# Binding an exposed strand of a RidA family protein

The site on this target, a RidA family protein from Burkholderiales, poses a problem of mixed chemistry. A short strand offers backbone hydrogen bonds and nonpolar side chains, yet acidic and basic residues surround it. A binder must complement both, repaying the cost of displacing water from polar groups. All structures and binding effects described here are computed predictions, not experimental measurements.

Target sequence: MSQTATADLDLALPPAPPQPKHYDVVVVHRGIAHVAGQVSRAPDRVVAGHLLSDADDLSEAREAARVSIRRVLAALRDKLGSLDRIEQVLSLRGFVNAAPGFTRHAEVLDAASELLQAHLGPRGRHARSAIGATSIPGNGLTEIELTVAVREEA

Starting binder, an 89-residue minibinder: VRVDVGVREDDDGNRYLAVKIKEEDDDDIEVRYIADAEKIDDDDEFRVTATIKLYEYDDGEWELVARRDYSFTIKVGETVELRLDDDDN

Computed backbone of the complex, before any changes:
Amino acid sequence: MSQTATADLDLALPPAPPQPKHYDVVVVHRGIAHVAGQVSRAPDRVVAGHLLSDADDLSEAREAARVSIRRVLAALRDKLGSLDRIEQVLSLRGFVNAAPGFTRHAEVLDAASELLQAHLGPRGRHARSAIGATSIPGNGLTEIELTVAVREEA
Amino acid sequence: VRVDVGVREDDDGNRYLAVKIKEEDDDDIEVRYIADAEKIDDDDEFRVTATIKLYEYDDGEWELVARRDYSFTIKVGETVELRLDDDDN
Repeated sequence: MSQTATADLDLALPPAPPQPKHYDVVVVHRGIAHVAGQVSRAPDRVVAGHLLSDADDLSEAREAARVSIRRVLAALRDKLGSLDRIEQVLSLRGFVNAAPGFTRHAEVLDAASELLQAHLGPRGRHARSAIGATSIPGNGLTEIELTVAVREEA
Repeated sequence: VRVDVGVREDDDGNRYLAVKIKEEDDDDIEVRYIADAEKIDDDDEFRVTATIKLYEYDDGEWELVARRDYSFTIKVGETVELRLDDDDN
């Protein structure tokens, strides 16, 4: 038995990401939407830094993952008109700004996976990579790219 | 160790935290941080919480030798200098 996890999460989305000069935030082709990696930065919340050790507290890193995935969802809503057009999340590729000795990337990205499933239910289930990076633009703590199947009709 | 922190906007319009660690490189010393800036109001003012950690390489491992937590407010474009002293911590 599950409770309504969406009601327990404050899933207010940020504004859609700004349009970059050299690529598109969302590309939809043949029913698949590809979302460019979204760094843990939004107009109202920025989480920066890096993790060195498995002993580090992960609460801020998990919040960074939530910032990244909420920005991904904002981009999708802007492009598709509604998150209801997401038929299925296919893959999540998560990058954590972390030193070589850190091994808890999955726990960090679990915050994003939990948010997707809470908002989208079964449609939010996905394949995943959770890996480290030595640096992320703007000193971001996380970056997340997402691929989803899109309904052809509303 | 001194660390400058500011909220900035890049050419694409993304907000980010500009962080500059101001000390000479030392192979046995490493400074790490996490900073979380949350907007307080429409005047582009942010509350920043930050943790700065100083590590020293000893016995084949990086050991935490100093840590300090900060909480402050800042406007976009401003810089705050944070300090972490490793001698008595």

The binder's third strand pairs with the target, its Y33, A35, A37 and K39 forming backbone hydrogen bonds to the target's H50, A48, V46 and D44, respectively. Each candidate carries substitutions in the binder and is compared with the running best, initially this design.

## The paired strand and its neighbours

The first candidate is Y16→T + K39→H. Y16 rests against the target's G138, and K39 against its D44. The pair is predicted to disfavor binding. H39 preserves the contacts with D44, but T16 leaves G138 and only grazes the target's R41 and V46, while the binder's R15 and R32 lose hydrogen bonds. Losing the ring's cover over glycine may contribute.

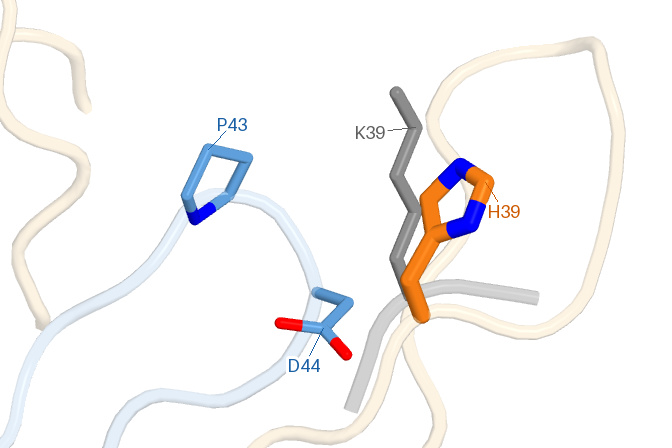
K39→H beside the target's P43 and D44, with the old side chain gray, the new one orange and target residues blue. These views use one predicted model apiece and draw its polar contacts as dashes; the text follows the consensus of the predictions, so the two can differ.

In A35→R + K53→L, the alanine pairs with the target's A48 and the lysine forms a salt bridge to its D56. This binder is predicted to underperform the running best by a wide margin, and no reliable complex emerges. Arginine may crowd the paired strands, and leucine cannot supply the salt bridge.

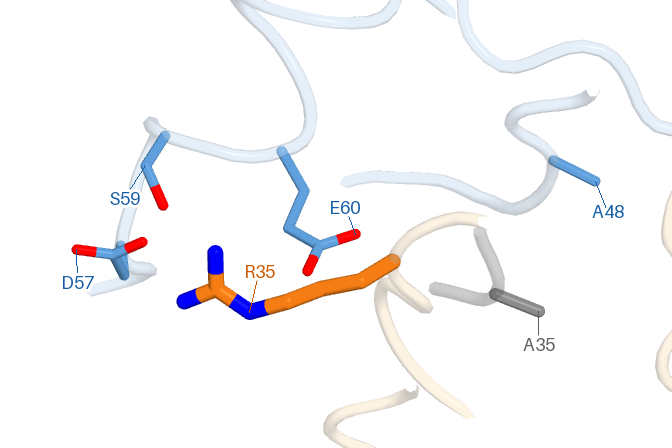
A35→R overlaid on the earlier design's pose, near the target's A48, D57, S59 and E60.

D12→A + Y33→K replaces an aspartate that brushes the target's P18, P20 and K21, and a tyrosine lying across its A48, G49 and H50. Our model suggests that this severely hinders recognition, leaving the binder's placement uncertain. A flexible, charged lysine is probably a poor replacement for a flat ring, though D12→A may share responsibility.

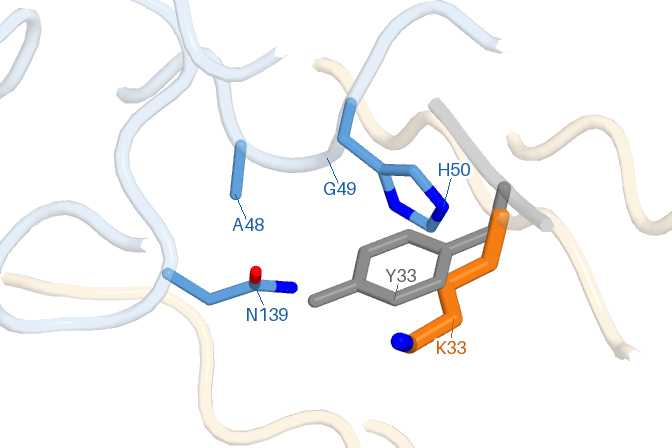
Y33→K near the target's A48, G49, H50 and N139.

Next is L17→I + D36→V. L17 touches the target's V46 and A48 and bonds through its backbone to N139; D36 contacts the target's V47 and forms a salt bridge to R45, but sits near the like-charged E60. The pair seems to enhance predicted affinity and becomes the running best. I17 retains leucine's contacts, V36 lies against V47 and E60, and the binder's Y33 slips off A48. Relief of charge repulsion plausibly outweighs the lost salt bridge, and both new β-branched residues suit strands.

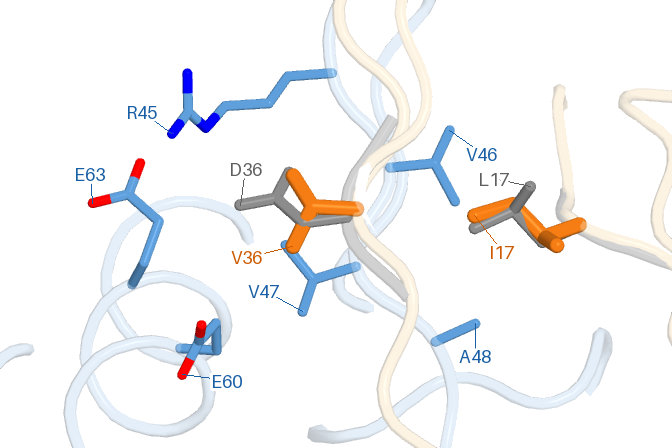
D36→V and L17→I among the target's R45, V46, V47, A48, E60 and E63.

With both carried forward, R2→F + Y33→F + I74→V alters the tyrosine over the target's G49 and H50, plus two residues without lasting target contact. The result is a much weaker predicted hit, with no dependable pose. The contacts do not explain this: the hydroxyl may matter, or the remote substitutions may disturb the fold.

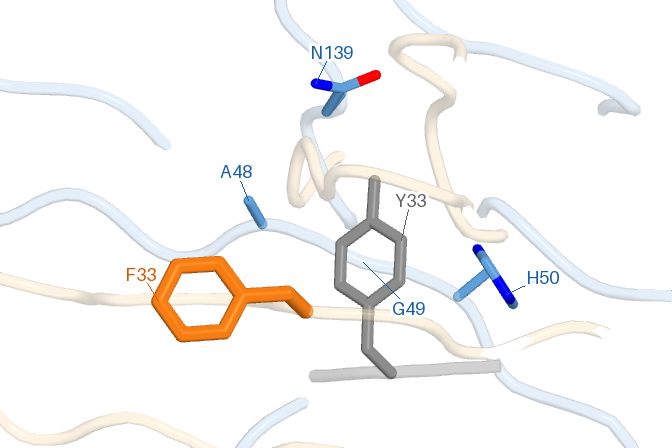
Y33→F overlaid on the earlier design's pose, near the target's A48, G49, H50 and N139.

R32→F + A35→V changes an arginine that hydrogen-bonds to the target's H50 and leans on H50 and L52, along with the alanine opposite its A48. This variant's predicted binding parallels the running best, which stays in place. F32 loses the hydrogen bond but covers both residues and reaches the target's A99; V35 preserves the pairing. Added nonpolar contact may offset the lost bond.

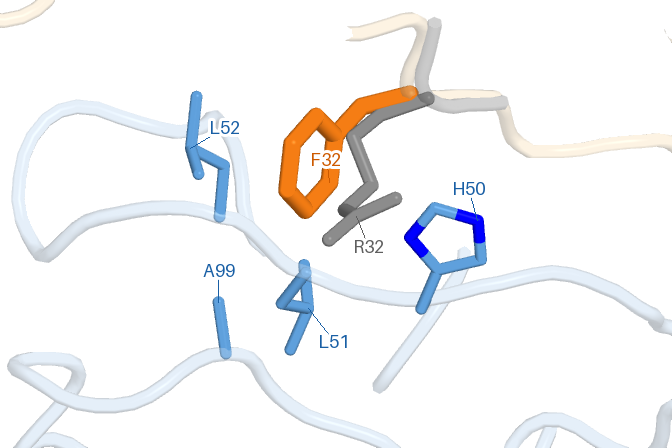
R32→F beside the target's H50, L51, L52 and A99.

## The target's proline-containing loops and the area around its E60

In G13→S + A37→E, the glycine skims the target's P18 and the alanine pairs with its V46. Together the substitutions are predicted to disfavor binding. E37 keeps the pairing and adds packing and a hydrogen bond at V46, while the binder's R15 engages the target's A42 and P43. However, S13 and the binder's N14 leave P18, and its K39 and F46 stop resting on the target's D44. Placing a carboxylate against valine may cost more than the new contacts return.

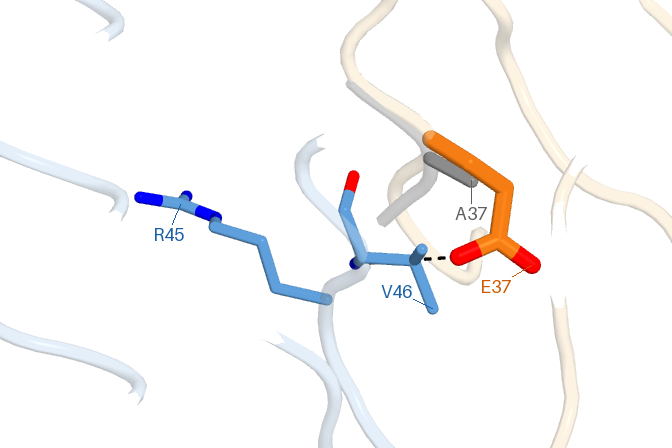
A37→E beside the target's R45 and V46.

N14→W + I34→N replaces an asparagine that touches the target's P18 and R41 and hydrogen-bonds to its R71, and an isoleucine set against its E60 and L141. The candidate is predicted to fall far short of the running best. W14 spreads over P17, P18, R41 and R71 without the hydrogen bond; N34 trades its packing for a bond to the backbone of the target's H50. Lost nonpolar contact at 34 is a likely cost, possibly compounded by tryptophan's bulk.

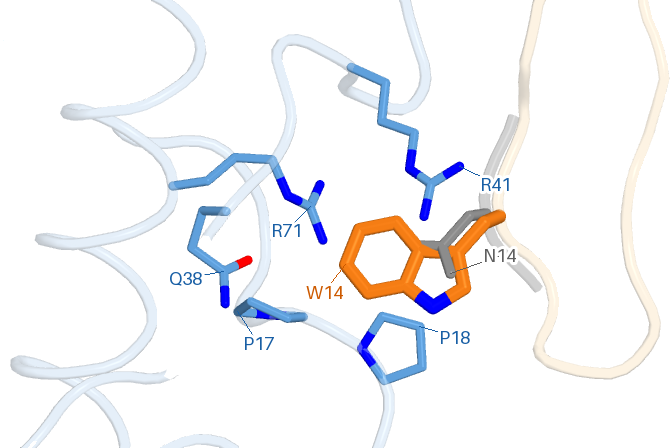
N14→W among the target's P17, P18, Q38, R41 and R71.

In R15→Y + Y33→S + K39→R, R15 only skirts the target's R41, A42, P43 and V46, Y33 covers its G49 and H50, and K39 meets its D44. Our model suggests that the combination hinders recognition. Y15 and R39 both reach the target's P43, but S33 keeps only its backbone bond, and the binder's I17 loses its bond to the target's N139. Uncovering G49 and H50 probably outweighs the gains.

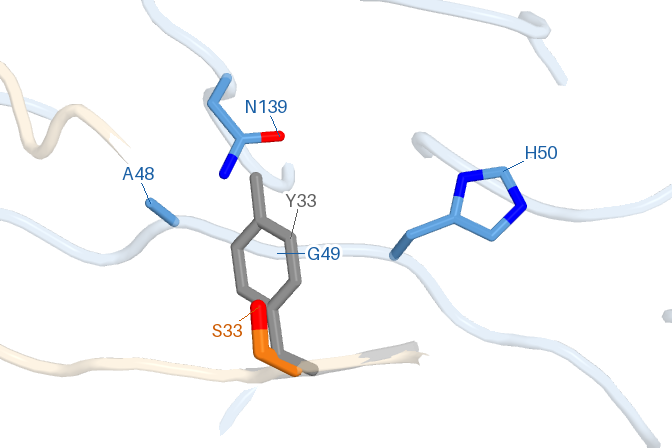
Y33→S near the target's A48, G49, H50 and N139.

D10→R + R15→T + K39→G alters the aspartate salt-bridged to the target's R41, the loosely placed R15, and the lysine against the target's D44. This seems to diminish predicted affinity. T15 gains contact with the target's V46, but R10 hardly meets R41, and G39 retains only the backbone pairing. Charge reversal opposite arginine and glycine's flexibility within a strand are both plausible penalties.

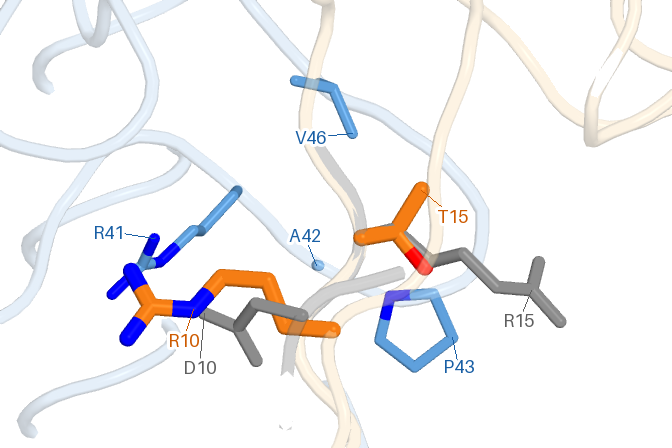
R15→T and D10→R near the target's R41, A42, P43 and V46.

D10→S + I34→S removes the same aspartate and the isoleucine against the target's E60 and L141. This binder is a weaker predicted hit than the running best. S10 makes no persistent contact, while S34 hydrogen-bonds to E60. That bond, which must compete with water, apparently cannot replace a salt bridge and nonpolar packing together.

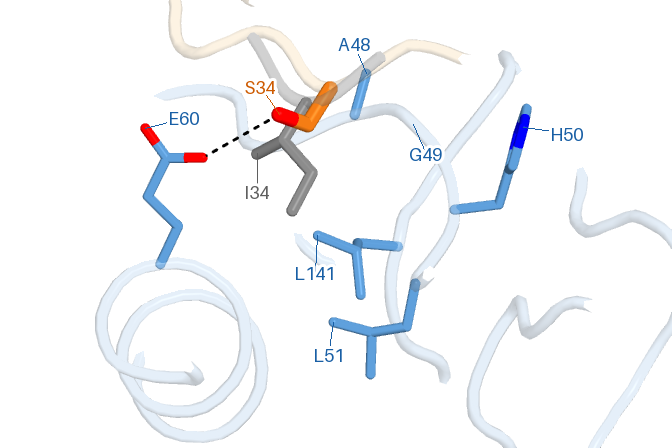
I34→S among the target's A48, G49, H50, L51, E60 and L141.

## The surface around the target's A48, H50 and L52

R32→H + Y33→L changes both residues that grip the target's H50, the arginine also touching its L52 and the tyrosine its G49. This variant's predicted binding falls far below the running best, without a credible bound arrangement. Histidine's shorter reach and leucine's lack of a flat face may together loosen this end of the strand.

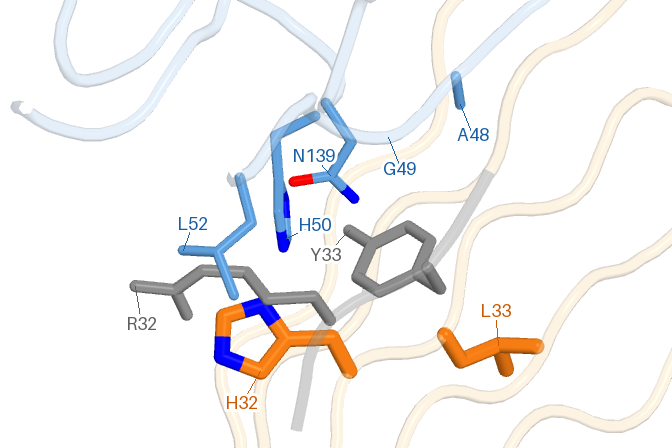
R32→H and Y33→L overlaid on the earlier design's pose, near the target's A48, G49, H50, L52 and N139.

R32→Q + A35→P again replaces the arginine on the target's H50 and L52, now with the alanine paired to its A48. The substitutions are predicted to disfavor binding. Q32 touches L52 and bonds to the target's D56 and H50 backbone; P35 packs against A48 and keeps a backbone bond. Yet the binder's Y33 loses its pairing with H50 and its contact with the target's G49, and I17 loses its bond to the target's N139. Proline, rigid and lacking an amide hydrogen, probably distorts the strand.

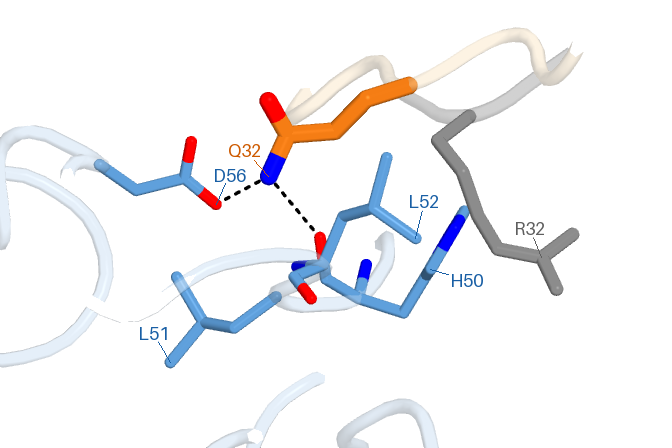
R32→Q beside the target's H50, L51, L52 and D56.

R15→I + Y16→S + Y55→I replaces the arginine skirting the target's P43 and the tyrosines on its G138 and L52. The candidate is predicted to underperform the running best greatly, with no trustworthy placement. Removing two aromatic supports at once is a plausible cause.

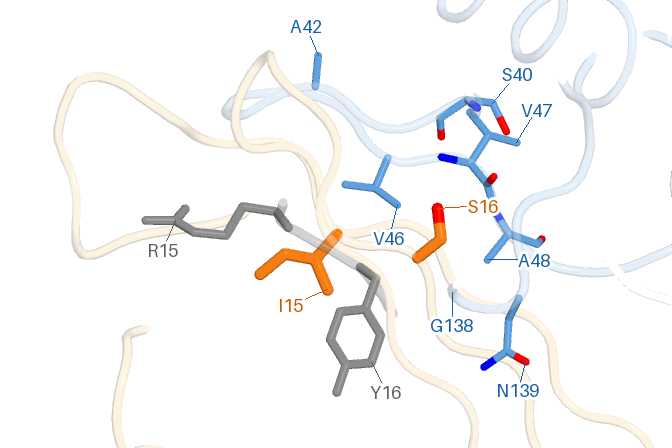
Y16→S and R15→I overlaid on the earlier design's pose, near the target's S40, A42, V46, V47, A48, G138 and N139.

In I17→L + I34→S + Y55→S, the original residues contact, in turn, the target's V46 and A48, its E60 and L141, and its L52. Our model suggests that these changes hinder recognition. L17 reproduces isoleucine's contacts, S34 again bonds to E60, and S55 scarcely reaches L52. The serines, both surrendering nonpolar contact, are the likelier culprits.

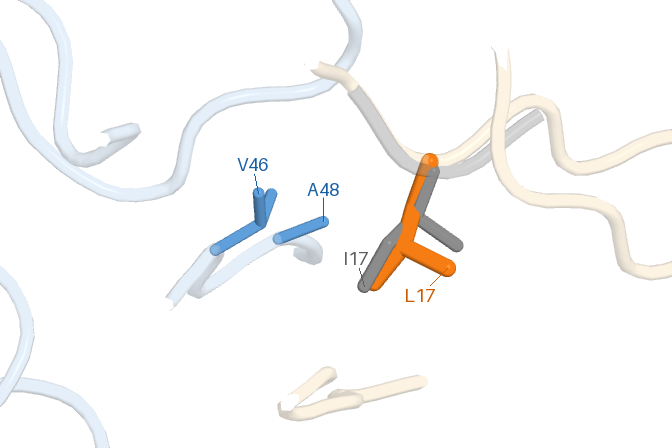
I17→L beside the target's V46 and A48.

R15→P + Y33→W + F46→W changes the arginine near the target's P43, the tyrosine on its G49 and H50, and the phenylalanine on its D44. The combination seems to enhance predicted affinity and becomes the running best. P15 settles against the target's A42, P43 and V46; W33 extends its coverage to A48 and N139; and W46 spans D44, R45 and V46. The binder's N14 loses its hydrogen bond to the target's R71. Broader packing probably explains the gain, although no substitution can be credited alone.

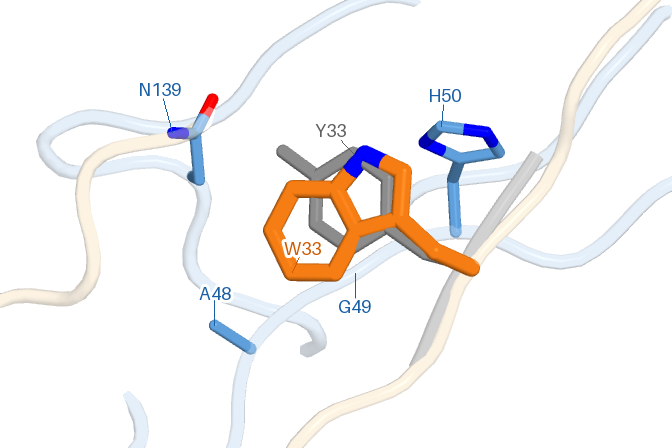
Y33→W against the target's A48, G49, H50 and N139.

## What the target asks of a binder

The best design overall carries R15→P + L17→I + Y33→W + D36→V + F46→W. It is predicted to bind far better than the starting design, with a confidently modelled interface.

Final sequence: VRVDVGVREDDDGNPYIAVKIKEEDDDDIEVRWIAVAEKIDDDDEWRVTATIKLYEYDDGEWELVARRDYSFTIKVGETVELRLDDDDN

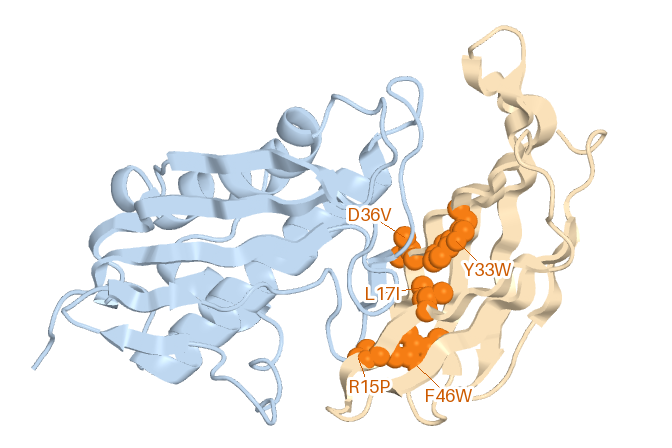
The final complex, with the target pale blue, the binder pale orange and side chains that differ from the start as orange spheres.

Because substitutions were always combined, preferences at single positions remain inferences. The predictions favor an unbroken strand pairing binder positions 33, 35, 37 and 39 with the target's H50, A48, V46 and D44. Along it, they favor tryptophan at 33, isoleucine at 34 against the target's L141, alanine or valine at 35, valine at 36 beside the target's E60, alanine at 37 and lysine at 39. Position 32 appears to accept arginine or phenylalanine.

On the flanks, they favor proline at 15, isoleucine at 17, tyrosines at 16 and 55, and tryptophan at 46, with the binder's D10 and K53 opposite the target's R41 and D56. They argue against small polar residues in place of packing side chains, nonaromatic residues at 33, arginine or proline at 35, and acidic residues at 36 or 37.